# A nanobody against a Chloroflexota mRNA interferase

The target was an mRNA interferase from an unclassified Chloroflexota bacterium, possibly one domain of the protein: MARPTEHGEIWEVAVDKRRPVVIVSRDDVGGRREGTTVAAITSTVRGLPTEVLLDHRDGFPRLCAVNCDDLKTIRKTNLDRRIGRLSETKIESLDDALRFALQLR

The binder was a nanobody, which started as: QVQLVESGGGLVQAGDSLRLSCAASGRTDSLGLTGWFRQAPGKERERVASISWRGGRTDYADSVKGRFTISRDNAKRTLYLQMNTLKPEDTAVYYCAAITDDLEFYWGQGTQVTVSS

Predicted complex (target, then binder):
Amino acid sequence: MARPTEHGEIWEVAVDKRRPVVIVSRDDVGGRREGTTVAAITSTVRGLPTEVLLDHRDGFPRLCAVNCDDLKTIRKTNLDRRIGRLSETKIESLDDALRFALQLR
Amino acid sequence: QVQLVESGGGLVQAGDSLRLSCAASGRTDSLGLTGWFRQAPGKERERVASISWRGGRTDYADSVKGRFTISRDNAKRTLYLQMNTLKPEDTAVYYCAAITDDLEFYWGQGTQVTVSS
Repeated sequence: MARPTEHGEIWEVAVDKRRPVVIVSRDDVGGRREGTTVAAITSTVRGLPTEVLLDHRDGFPRLCAVNCDDLKTIRKTNLDRRIGRLSETKIESLDDALRFALQLR
Repeated sequence: QVQLVESGGGLVQAGDSLRLSCAASGRTDSLGLTGWFRQAPGKERERVASISWRGGRTDYADSVKGRFTISRDNAKRTLYLQMNTLKPEDTAVYYCAAITDDLEFYWGQGTQVTVSS
């Protein structure tokens, strides 16, 4: 079954517990790829340039962060449901955090 | 575990009001944020409104600001969504949702709201 995903979408994954992640892979509009790379969202905030801060305006109960030092490629069957998408401003922050984490220009 | 049960959905006409309820049970002491999401046929699930479980801070999607009000009754462990001036585009399955302080999600089974023109 095709499962479209887009860069910056927030999904719930069902591995052990239902936890939120952000899609960092490029858009897969046709949904044909078997996997996608995600960044974990964590309640432990360290203040690093590899983090994108999220709060209640982003749909989270307190200050938390997309941790671009914690990237995982998973099968799309592990994605349970789409729960949102980062704002354009937060997607720009995500791109900056990824450049820093991966040492890209 | 947390269980969430929605009620109050139904068929109404444009301009009408409707009030949804969500009863929370189980281990609710770890909840941080609760809210309502909706999913129309063929569309992605979207956040409608949220309220912090302890602090009462609210947030709304732009499409419902001024028309919908989220509230909470702590004694009854019940979340409410007052939906005024309903429009056909508000037609969707409405889901109660909760997220714990440790970012674990819980969902109700949904209640259908249908707004005829």

Let us begin with the site. The target offered a largely nonpolar patch around P20, I41, F60 and P61, bordered by basic residues including K17, R19 and R62. Its E12 and I83 lay toward one side, and a helix carrying H56 toward another. The nanobody met this surface with its three CDR loops and part of its framework. We number residues sequentially along each chain, without an antibody numbering scheme.

Nobody measured binding here; every structure and effect was computed. Each variant was made from the best design so far, the current lead, and compared with it. All replacements were in the binder.

## CDR3, CDR1 and the central patch

The first replacement, L103F, was predicted to strongly disfavor complex formation. The CDR3 leucine had nestled among target P20, I41, T42, S43 and P61, whereas the phenylalanine variant could not be placed reliably. A rigid ring may have been too bulky for that space.

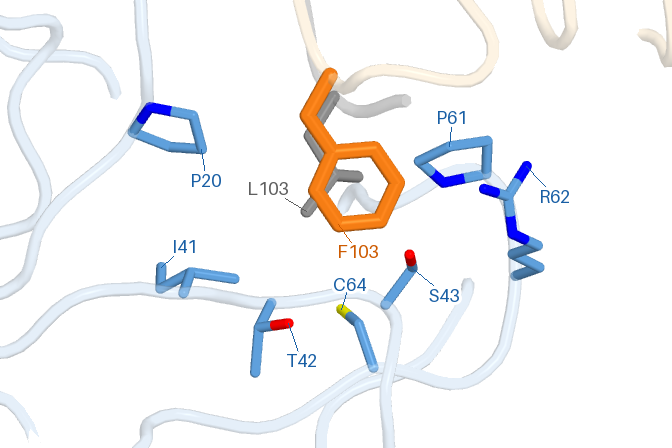
L103F near target P20, I41, S43 and P61, with the old side chain gray, the new one orange and target residues blue. Throughout, dashed lines are the polar contacts of just the one model drawn; the description keeps to bonds found in a majority of the models.

With D101R, the binder was expected to grip the target worse. This CDR3 aspartate had only grazed target S43 and R62, and with arginine the docking became uncertain. Putting a positive charge near R62 plausibly brought repulsion.

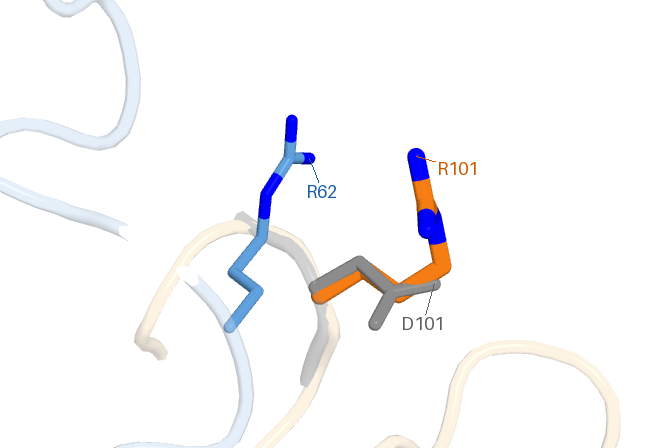
D101R beside target R62.

Under I99P+D101E, the modelled interaction was heavily disfavored, and no dependable arrangement emerged. Binder I99 had rested on target F60 and P61. Proline could have distorted CDR3, or the longer acid at 101 could have fitted poorly; we could not separate the two.

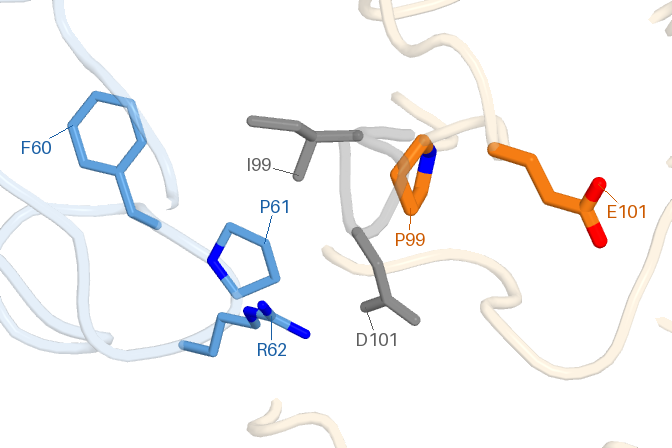
I99P+D101E laid onto the earlier design's pose, with target F60, P61 and R62.

When L33I was made in CDR1, the binder was predicted to bind worse. Leucine had lain against target G59, F60 and P61, while isoleucine left the binding mode unresolved. Branching nearer the backbone perhaps suited this spot less well.

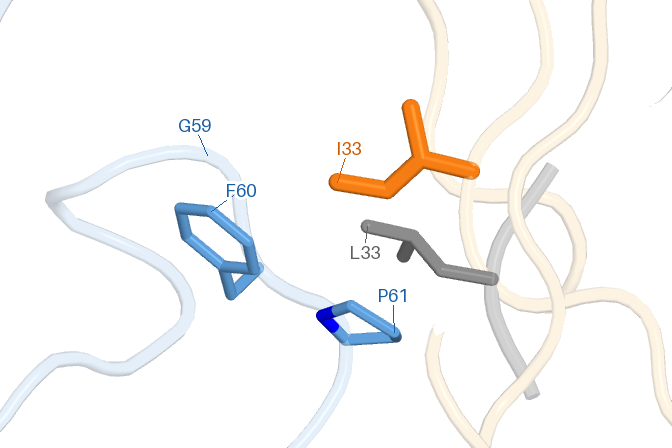
L33I next to target G59, F60 and P61.

E104D, in CDR3, likewise disfavored complex formation in the model. Glutamate had leaned on target K17, and the aspartate variant found no convincing placement. The charge was unchanged, so the shorter reach may have mattered.

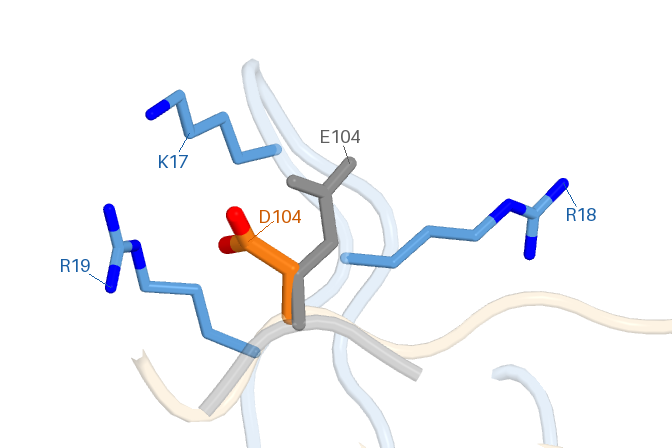
E104D with target K17, R18 and R19.

## The target strand around R19 and its surroundings

With L33A+F105I, the computed grip on the target was far better. Binder A33 touched only target P61, giving up G59 and F60. In CDR3, F105 had contacted target E12, P20 and I83; isoleucine instead lay along R18, R19 and P20 and formed a backbone-to-backbone hydrogen bond with R18.

Elsewhere, binder D101 settled against target R62, binder E104 gained a salt bridge to target K17, and binder W107 packed against target E12. The smaller side chains may have let the nanobody sit closer, though neither could take the credit alone. This variant became the current lead.

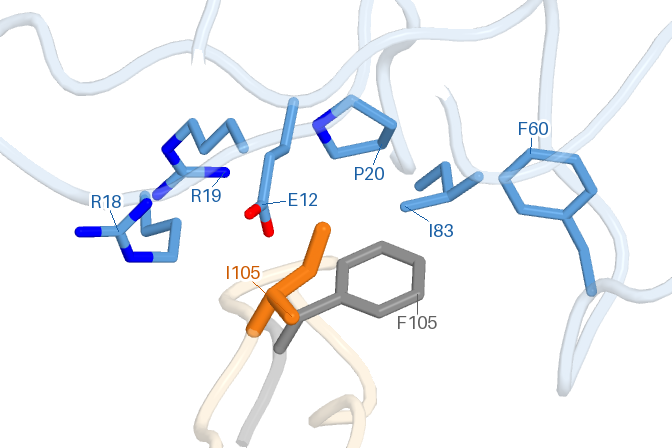
F105I among target E12, R18, R19, P20 and I83.

Under R57P+I105W, the predicted interaction was sharply disfavored. Binder R57, in CDR2, had touched target H56, and I105 had lain along target R18 to P20, but the new complex was too uncertain to interpret. Proline's constrained backbone, tryptophan's bulk or both could have been responsible.

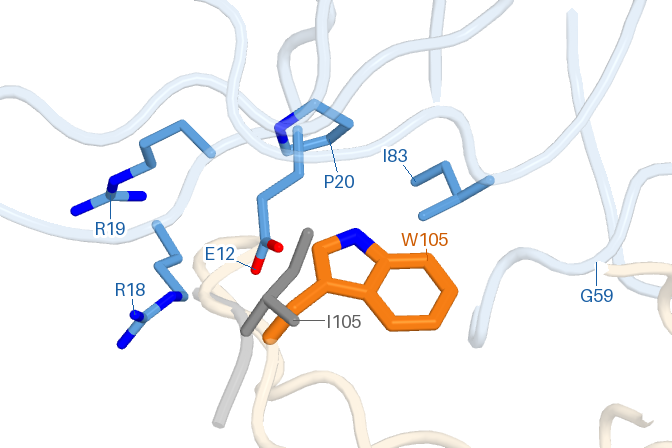
I105W with target E12, R18, R19, P20 and I83.

When L103F+E104D was made, the binder was expected to bind much worse. In the current lead, L103 also reached target C64, and E104 paired with target K17. The variant had no trustworthy pose, consistent with what each replacement had done separately to the starting design.

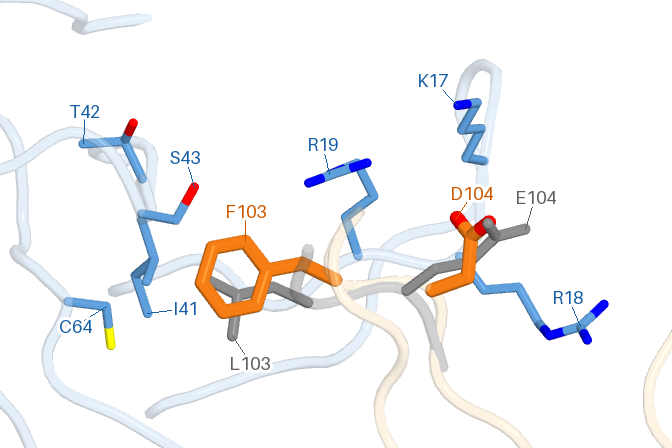
L103F+E104D near target K17, R19, I41, S43 and C64.

D101K+I105Y was computed to disfavor complex formation greatly. Where aspartate had packed against target R62, lysine merely brushed S43 and R62. Tyrosine kept the backbone bond to target R18 and the contact with P20, but traded packing on R18 and R19 for I83.

Binder F37 and I99 picked up target I83 and F60, respectively, and the salt bridge from binder E44 moved from target R82 to R3. Binder E104 lost its bridge to target K17, and binder W107 its packing on target E12. Either the reversed charge or the ring might have driven this rearrangement.

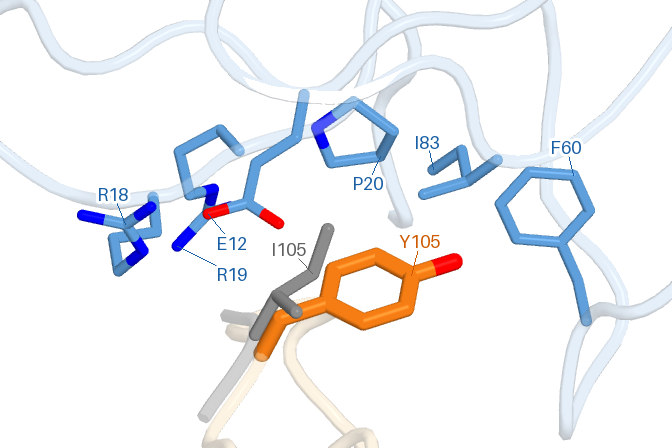
I105Y beside target E12, R18, P20 and I83.

With D101S+L103H, the predicted grip was far worse, and the model could not settle on a placement. Serine removed the charge beside target R62, while histidine put a polar ring where leucine had met target P20, I41 and C64. Both were plausible costs.

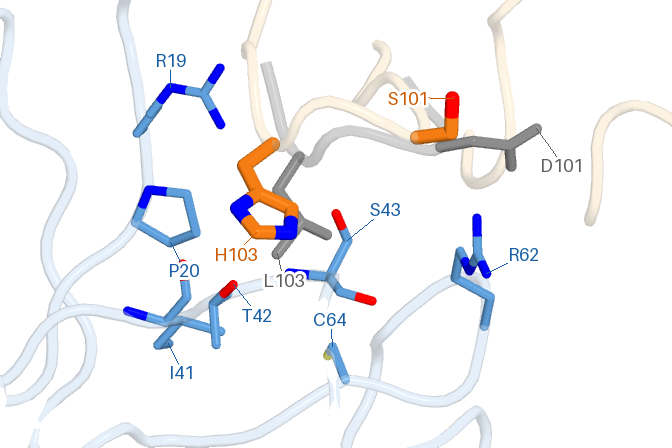
D101S+L103H laid onto the earlier design's pose, with target P20, I41, S43, R62 and C64.

Under R57S+D102G, the interaction was expected to be strongly disfavored. Serine at binder position 57 scarcely reached target H56, which arginine had packed against. In CDR3, glycine preserved the backbone hydrogen bond to target R19 but lost the aspartate's salt bridge to it. Either loss could have counted, as could glycine's flexibility.

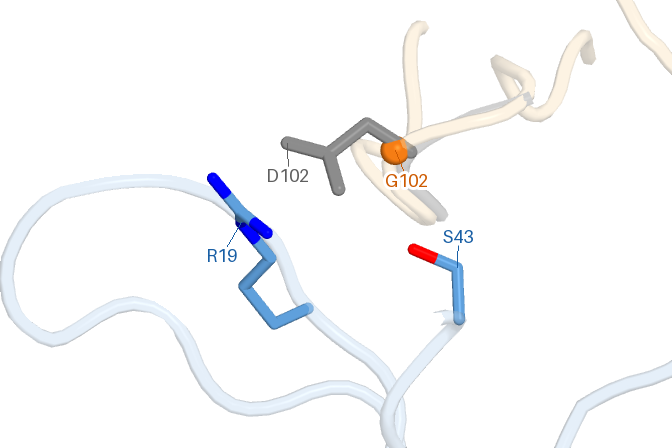
D102G near target R19 and S43.

## The hollow at I41 and the rim of the site

When L103I was made, the binder was predicted to bind better. Isoleucine retained target P20, I41, S43 and C64, let go of T42 and P61, and added a backbone hydrogen bond to R19. Binder R47 now met target G59, and binder I99 met target F60, although the salt bridges from binder E44 to target R82 and from binder E104 to target K17 disappeared.

Isoleucine favors an extended backbone, which may have helped align CDR3 with the target while keeping the side chain compact and nonpolar. We carried L103I into the current lead.

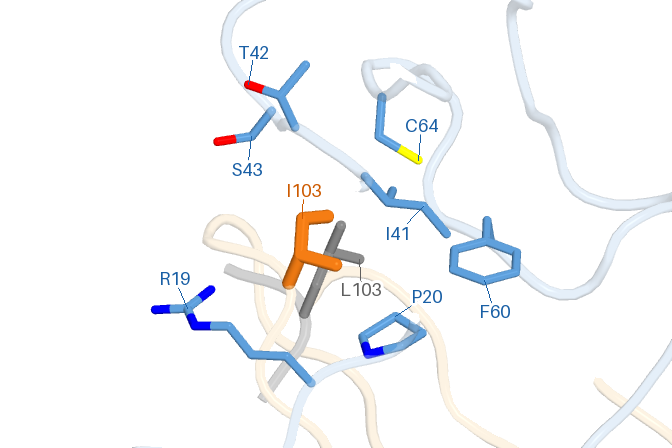
L103I among target R19, P20, I41, S43 and C64.

E104D, tried on this background, greatly disfavored complex formation in the prediction, leaving no reliable docking. Glutamate had still touched target K17, even without a salt bridge. That again suggested that length mattered, beyond simply having a negative charge.

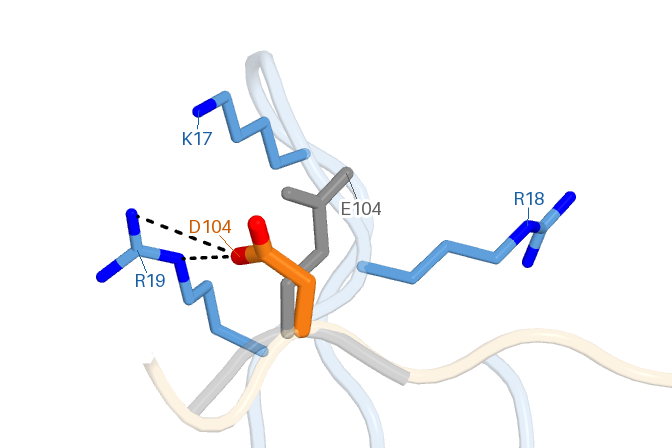
E104D alongside target K17, R18 and R19.

With R57L, the binder was modelled as gripping the target better. Both arginine and leucine packed against target H56, so the contacts did not explain the gain. Leucine may have supplied a nonpolar surface for the histidine ring without bringing a positive charge near the target's own R57. This replacement joined the current lead.

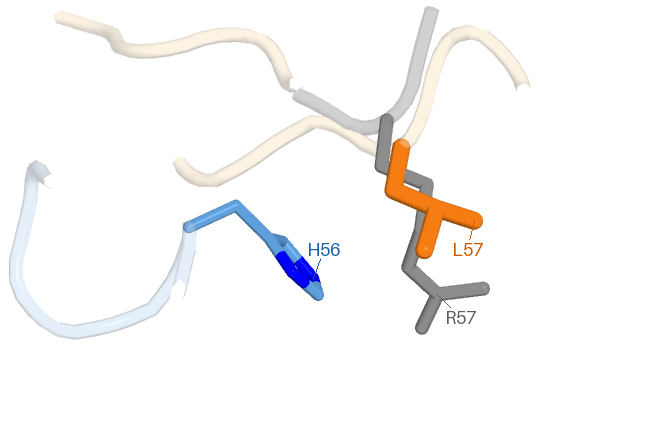
R57L against target H56.

## The stretch from K17 to P20

Under I105Y, the computed interaction was heavily disfavored. Tyrosine maintained the backbone bond to target R18 and the packing on P20, but exchanged E12 for I83. Binder I103 also gained target F60, and binder W107 gained target R81. Those added contacts did not account for the decline; perhaps the ring subtly displaced CDR3. This time tyrosine was the only change, so it alone carried the cost.

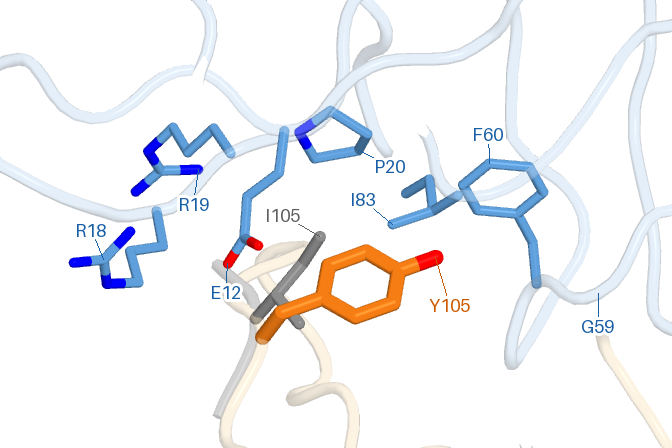
I105Y with target E12, R18, P20 and I83.

When D101S+D102Q was made, the binder was expected to bind far worse. The backbone hydrogen bonds to target S43 and R19 survived, but the aspartates' salt bridges to target R62 and R19 were gone. Binder E104 regained its bridge to target K17, apparently without making up the difference. The acidic pair seemed valuable, although each residue's share remained unknown.

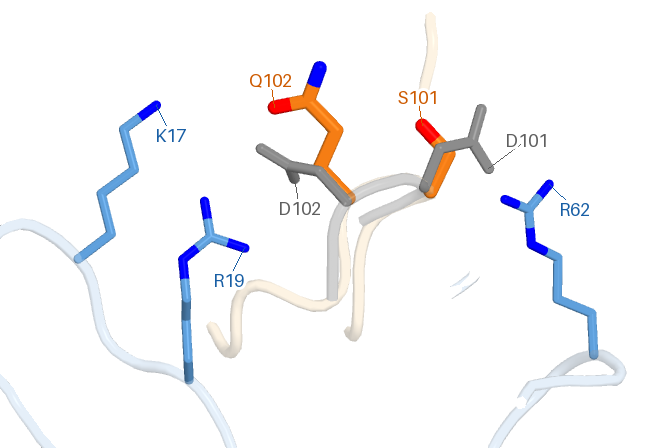
D101S+D102Q near target K17, R19 and R62.

I105V was predicted to disfavor complex formation severely, and its position on the target was unclear. Isoleucine had packed on target E12 and P20 while bonding to the R18 backbone. Valine has the same branching but one carbon fewer, so it may have underfilled the space.

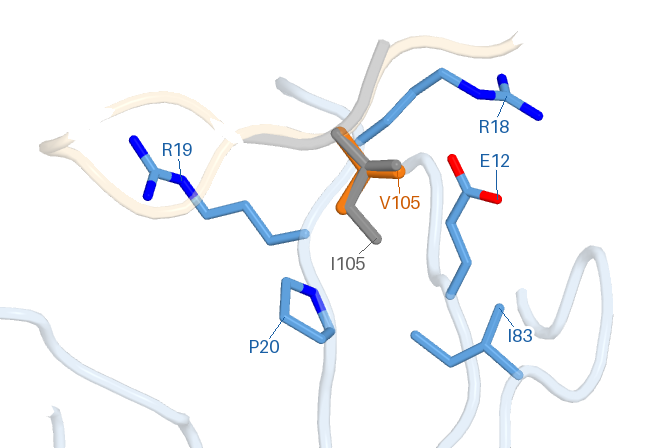
I105V beside target E12, R18, R19 and P20.

## The interface as a whole

The best design combined L33A+R57L+L103I+F105I. Its complex was modelled with confidence, and it was predicted to bind far better than the starting nanobody.

Its sequence was: QVQLVESGGGLVQAGDSLRLSCAASGRTDSLGATGWFRQAPGKERERVASISWRGGLTDYADSVKGRFTISRDNAKRTLYLQMNTLKPEDTAVYYCAAITDDIEIYWGQGTQVTVSS

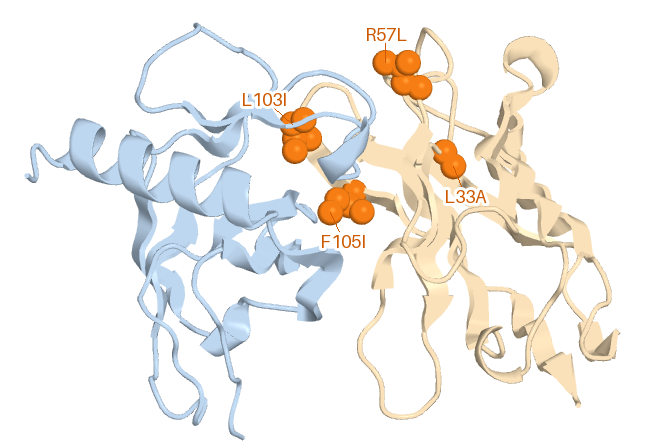
The whole final complex, with the target pale blue, the binder pale orange and the side chains that differ from the start as orange spheres.

So what did this target want? The predictions favored a CDR3 anchored by two precisely sized aliphatic side chains. Binder I103 sat among target P20, I41, T42, S43 and C64. Binder I105 packed on target E12 and P20 while its backbone bonded to R18. Every ring introduced at either position came with a worse prediction, as did trimming 105 to valine.

They also favored acids facing the target's basic rim: binder D101 toward R62, D102 toward R19, and the longer E104 toward K17. A positive charge at 101, neutralizing both aspartates and shortening 104 were changes to avoid.

Around that core, the predictions preferred leucine to arginine at binder position 57, against target H56. They retained binder I99 on target F60 and P61 and accepted alanine at binder position 33, though its own contribution was never isolated. Binder W53 against target P61 and R62, and binder W107 against target E12 and I83, supported the modelled interface, but alternatives there went untested.